# A nanobody against a Chromatiales nucleotidyltransferase domain

The starting design was a nanobody with all three CDR loops set against a nucleotidyltransferase domain-containing protein from Chromatiales.

Target sequence: MKANRCAPPDLAALAAAVRPLAGRYAWRLVVLFGSVARDGRGRDLDLAVLPRVEPDLLEQGRWWSDLDALVPGIALDLLVLGPATSPLTRFEVMREGRCLFEDTVGLFDREQDRAFFLYADTQWIRDRMRELGHGRGQD

Starting nanobody: QVQLVESGGGLVQAGGSLRLSCAASGILLRLYTVAWYRQDPGKQRALVARIETDGSTDYDDSVKGRFTISRDNAKNTVHLQMNSLKPEDTAVYYCNALFTLVDREYWGQGTQVTVSS

In silico complex, binder last:
Amino acid sequence: MKANRCAPPDLAALAAAVRPLAGRYAWRLVVLFGSVARDGRGRDLDLAVLPRVEPDLLEQGRWWSDLDALVPGIALDLLVLGPATSPLTRFEVMREGRCLFEDTVGLFDREQDRAFFLYADTQWIRDRMRELGHGRGQD
Amino acid sequence: QVQLVESGGGLVQAGGSLRLSCAASGILLRLYTVAWYRQDPGKQRALVARIETDGSTDYDDSVKGRFTISRDNAKNTVHLQMNSLKPEDTAVYYCNALFTLVDREYWGQGTQVTVSS
């Protein structure tokens, strides 16, 4: 049988460990992304958080520290989703991401749809710019 | 610091029982697949029993029906109940904790089990 790289029980255990932190810090959404989410294994644990209130750097540091304490000795990358997060970055998080926590049923699905729409909309513009740039030496 | 400490080993007569304990500090064992391995001198460590995060278990054929692995998440411990011990169960037993999502694992220092005839 094929090996299951990211077994569902291990995700459920991580989600359960994350839930108290999400309540403490008023996180709306926590998403596992990156190679672990995509491939079932990786070197880093990549977590994205959509907060109710945008944190300053000290708060982000506290969030990182508390998440790191759940998985000591494992490289943890924390991405805080906010207004400055690019459409590409949102798309990469949501495309193959796995929801660990949502404060409202359906939030993850809505954020996936939003990320896909924003990326697809701007991709047309990026393709247009490449086409124009490709012809600049002749045109 | 992450530390796994085994206890409960010792000398026992064949047919007897021992209960090994693995206590963790610095990690939450509930996030880990936990296993017991045993090692004879000069050989590689061999899997004896494994317990997953959802409580499901797996055993080497040589110990099925005699050994039971269990998890106590509230106490952050895992145990191996070893019944009907045989001289061939003599080995150093190691606790192993594996965070499967990123292949991070920790090992205890081992505890000696000696079964005399």

CDR1 and CDR2 lay along the target helix running from P9 to A17, with CDR1 also reaching target L70 and P72. CDR3 spanned target D10, V36, G42 and the V71 to I74 loop. Numbering runs sequentially along each chain, with no antibody scheme, and substitutions always refer to the binder.

Every structure and binding outcome here came from a model, and none was measured.

## CDR3 and its neighbours

The first variant combined I27->M, T33->D, F99->A and L101->Q, and predicted binding suffered. The model could not place it reliably. Binder I27 had rested on target P72, F99 on target V71 and I74, and L101 on target C6, D10 and V36. Shrinking F99 and making L101 polar probably weakened this packing, while D33 put an acid where threonine had grazed target D10.

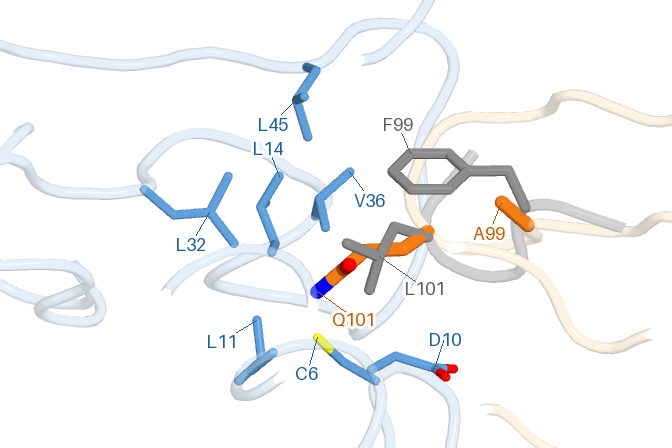
L101->Q and F99->A on the earlier pose near target D10, V36 and L45, with old side chains gray, new ones orange and target residues blue. In every panel, a dashed line is a polar contact in that particular model; some don't hold up in repeat predictions, and the text doesn't count them.

Together, L31->Y, F99->L, R104->G and Y106->I decreased the predicted affinity. Again no dependable pose emerged. Binder L31 had fitted against target A13, A17 and L70, while R104 and Y106 had hydrogen-bonded to the backbone of target G73 and P72. Glycine and isoleucine cannot offer side-chain hydrogen bonds, though the blame could not be apportioned.

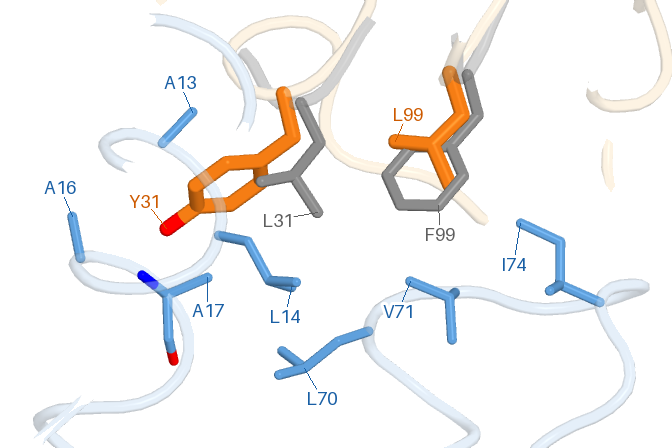
L31->Y and F99->L on the earlier pose, near target A13, A17, L70, V71 and I74.

With F99->W and V102->T, binding dropped in the model. The pose was uncertain here too. Both original residues had touched target I74, and the larger tryptophan may have been hard to accommodate there.

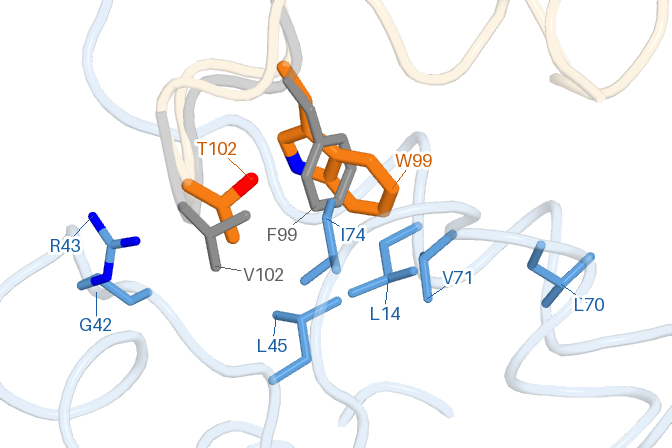
F99->W and V102->T beside target G42, V71 and I74.

For T100->A with V102->T, predicted binding improved. Binder A100 gave up the hydrogen bond to target D10, but T102 kept valine's contacts with target G42 and I74 and added R43. Binder D103 also gained a salt bridge to target R41. Threonine, valine's shape with a hydroxyl, plausibly suited this polar loop, which cast suspicion on tryptophan in the previous variant. Both substitutions entered the running best.

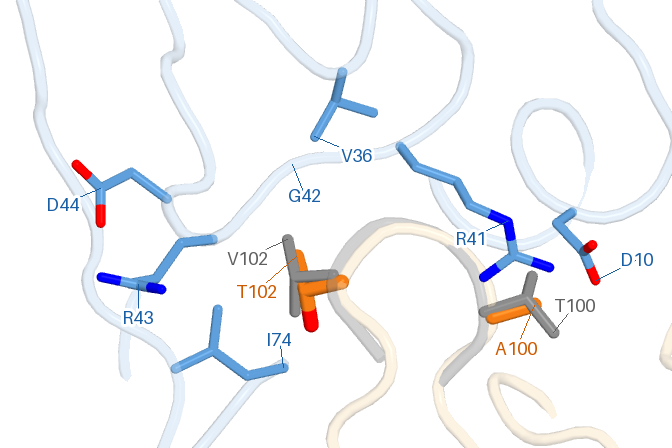
V102->T and T100->A near target D10, R41, G42, R43 and I74.

The set G26->L, R30->Y, D54->N and F99->Y sharply decreased the predicted affinity. No reliable pose remained. Binder G26 had skimmed target P72, R30 had lain on target A17, and D54 on target P9. Tyrosine at 99 may have pushed a hydroxyl into nonpolar surroundings, but like the other replacements of F99, it was not tested alone.

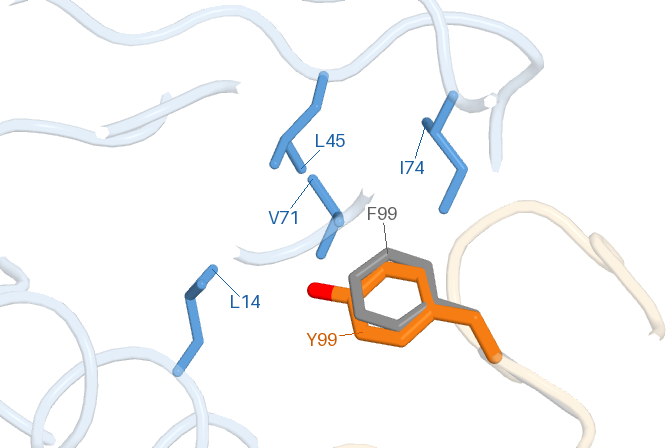
F99->Y among target L14, L45, V71 and I74.

## Around target L70 to G73

With Y106->G alone, modelled binding fell. The binder's tyrosine had hydrogen-bonded to the backbone of target P72, whereas glycine made no lasting contact. That bond probably helped secure the edge of CDR3.

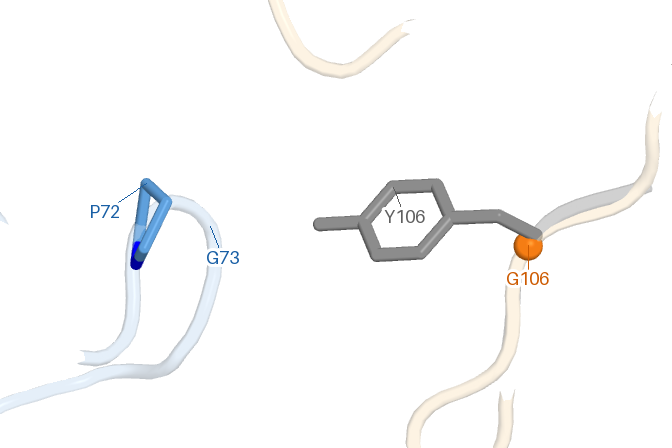
Y106->G beside target P72 and G73.

As for L28->P, predicted binding improved. The binder's leucine had only brushed target L70, and proline settled against it. The ring may also have stiffened CDR1 in a useful shape. This substitution was the only change, and it was carried forward.

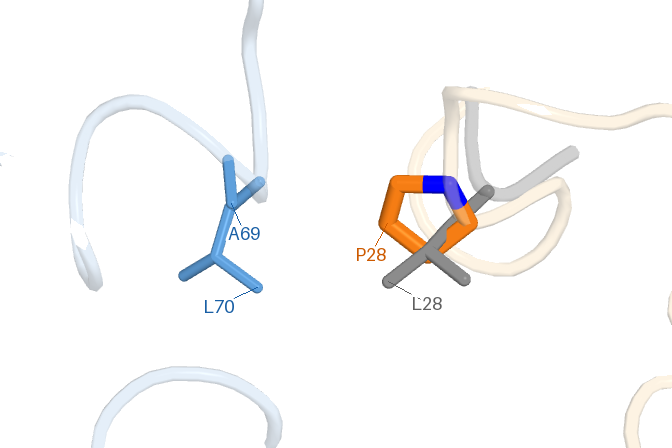
L28->P beside target A69 and L70.

## The target helix and the flanking loops

The pair R50->K and L101->Y decreased the predicted affinity. Binder position 50 lost only a faint touch on target M1. Binder Y101 kept its packing on target L11 and V36 and its backbone bond to G42, and gained a hydrogen bond to the D10 backbone. However, it stopped packing on target C6 and D10, binder T53 lost its hydrogen bonds to target P9 and D10, and binder D54 left P9. The larger ring may have levered CDR2 away.

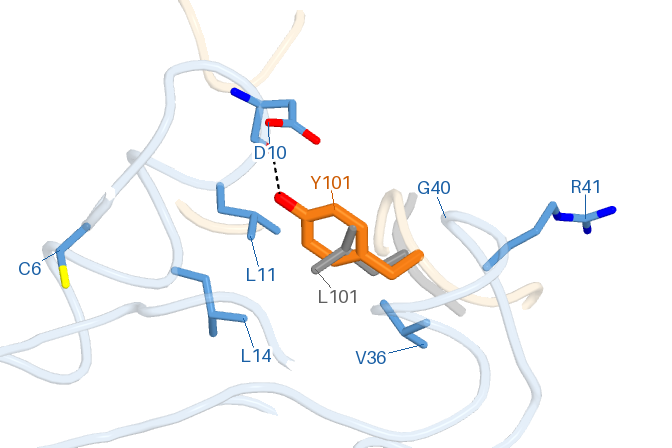
L101->Y among target C6, D10, L11 and V36.

With R30->S and R104->H, binding rose in the model. Binder R30 by then only skirted the helix, so serine sacrificed little. H104 kept arginine's packing on target I74 and added G73. Elsewhere, binder Y32 gained a hydrogen bond to the backbone of target L70, and binder F99 reached target L45, suggesting a closer overall fit. Both substitutions joined the running best.

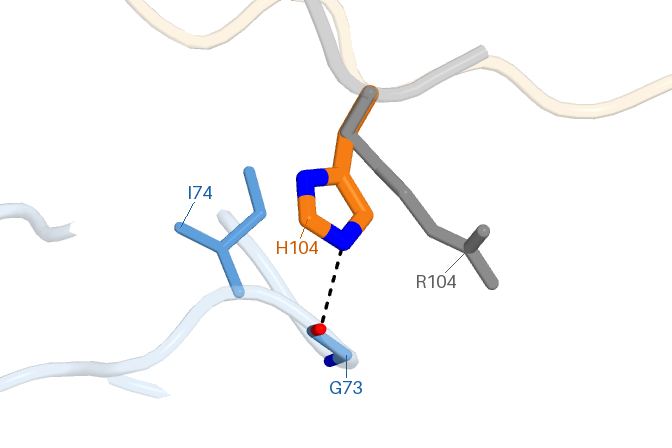
R104->H beside target G73 and I74.

For L31->V with L101->K, predicted binding suffered badly. The model found no convincing arrangement. Binder L31 had covered target A13, L14, A17 and L70, a patch that the shorter valine might not span. Lysine brought a charge where leucine had met the nonpolar target V36.

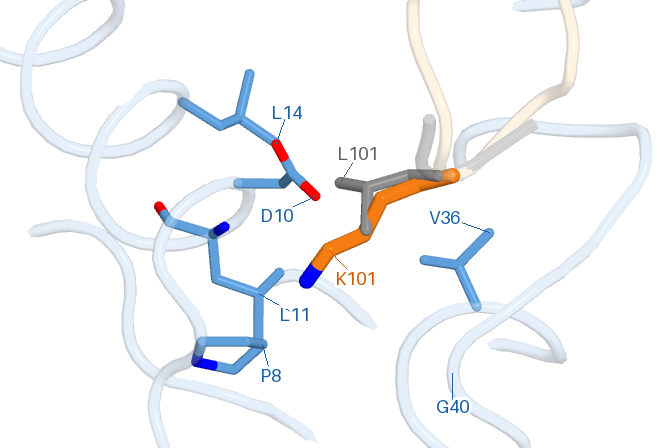
L101->K on the earlier pose, near target D10, L11, L14 and V36.

Combining Y32->E and L101->N greatly decreased the predicted affinity. This variant also lacked a trustworthy pose. A glutamate at binder position 32 could not replace tyrosine as a hydrogen-bond donor to the backbone of target L70, and asparagine again made position 101 polar.

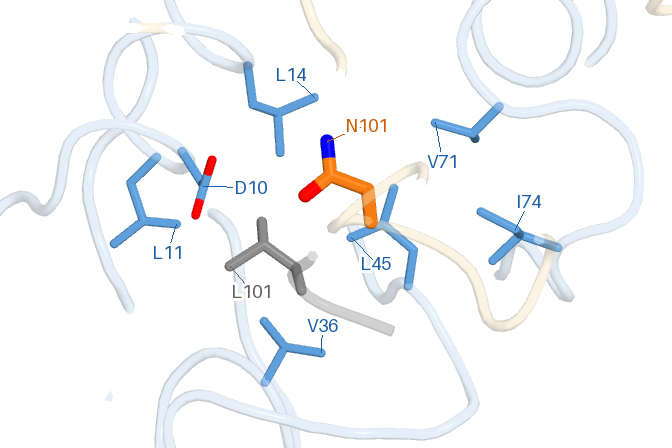
L101->N on the earlier pose, near target D10, L11, V36 and L45.

With G26->S, S30->W, A100->T and D103->L, modelled binding rose. Binder W30 spread across target A13, A16 and A17, whose small side chains leave room for a broad ring. The restored T100 hydrogen-bonded to target D10 again, L103 traded the salt bridge for packing on target R41, and S26 merely grazed target A69. Binder E52 also no longer sat close to the like-charged target D10.

Those gains apparently outweighed the loss of packing between binder F99 and target L45, and between binder T102 and target R43. No single substitution could be credited, and all four were kept.

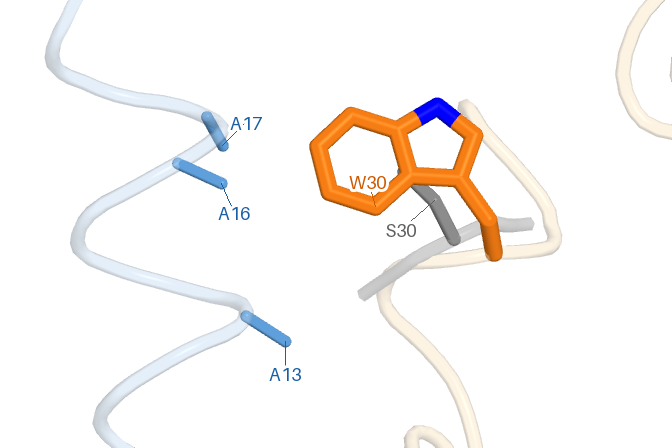
S30->W beside target A13, A16 and A17.

For I27->F with L31->F, predicted binding suffered heavily. Binder F27 still met target P72, and F31 exchanged target L14 for V71. Binder Y106 gained packing on target P72, but binder V2 lost it, and T53 lost its hydrogen bonds to target P9 and D10. The extra bulk probably shifted the nanobody along the helix.

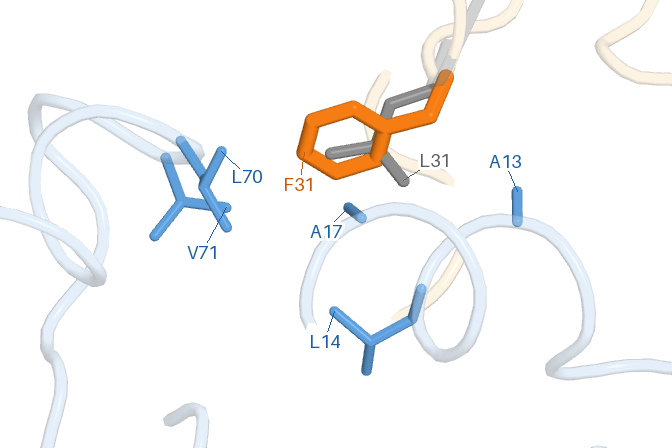
L31->F among target A13, L14, A17, L70 and V71.

## Between target L11 and V36

On its own, L101->N greatly decreased the predicted affinity. No credible pose was found. The binder's leucine had nestled against target D10, L11 and V36 while its backbone bonded to target G42. Asparagine is similar in size, so polarity was the likely problem.

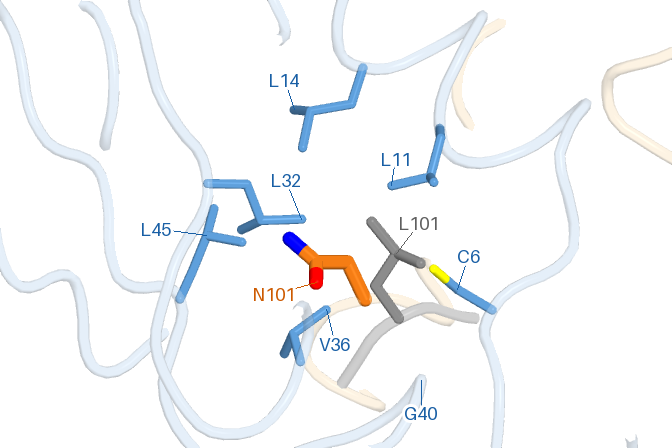
L101->N on the earlier pose, near target C6, L11, L14 and V36.

With L101->H, binding dropped steeply in the model. Once more the pose was unresolved. A flat, polar ring was apparently a poor substitute for leucine's branched hydrocarbon against target L11 and V36.

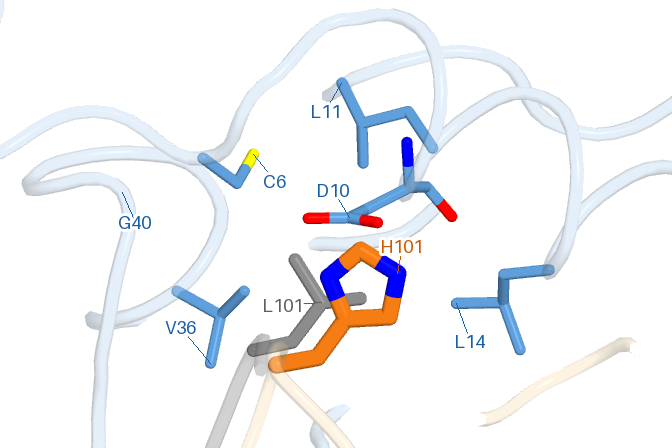
L101->H on the earlier pose, near target D10, L11, L14 and V36.

## The whole interface

The best design carried G26->S, L28->P, R30->W, V102->T, D103->L and R104->H, with position 100 back at threonine. It was predicted to bind far better than the start, and its interface was modelled with confidence.

Its sequence was: QVQLVESGGGLVQAGGSLRLSCAASSIPLWLYTVAWYRQDPGKQRALVARIETDGSTDYDDSVKGRFTISRDNAKNTVHLQMNSLKPEDTAVYYCNALFTLTLHEYWGQGTQVTVSS

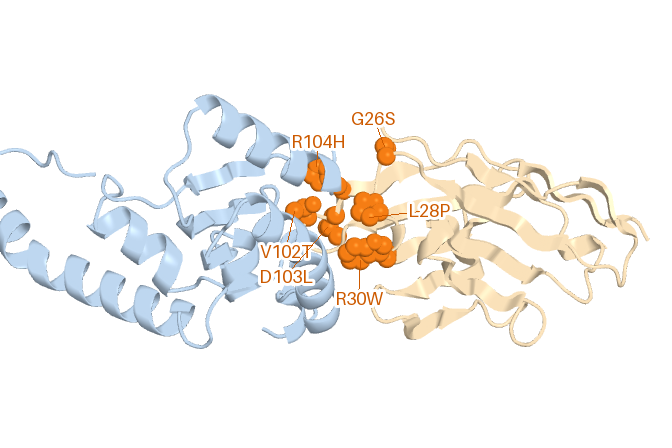
The whole final complex, with the target pale blue, the binder pale orange and the side chains that differ from the start as orange spheres.

The predictions favored a nonpolar core of binder residues: L101 against target L11 and V36, F99 against target V71 and I74, and L31 between the helix and target L70. The evidence was firmest for L101, since F99 and L31 changed only alongside other positions.

Around that core, they favored binder proline at 28 and a hydrogen-bonding tyrosine at 106, each supported by a lone substitution. Less directly, they favored binder W30 over the helix's alanines, T102 and H104 against target I74, and L103 on target R41. The best design also held hydrogen bonds from binder Y32 to the backbone of target L70, and from binder T53 and T100 to target D10, although the T100 bond had appeared dispensable.

What the predictions argued against was a polar or charged side chain at binder position 101, removal of the Y106 side chain, and probably any added bulk at 27, 31 or 101 that pulled T53 off the target helix.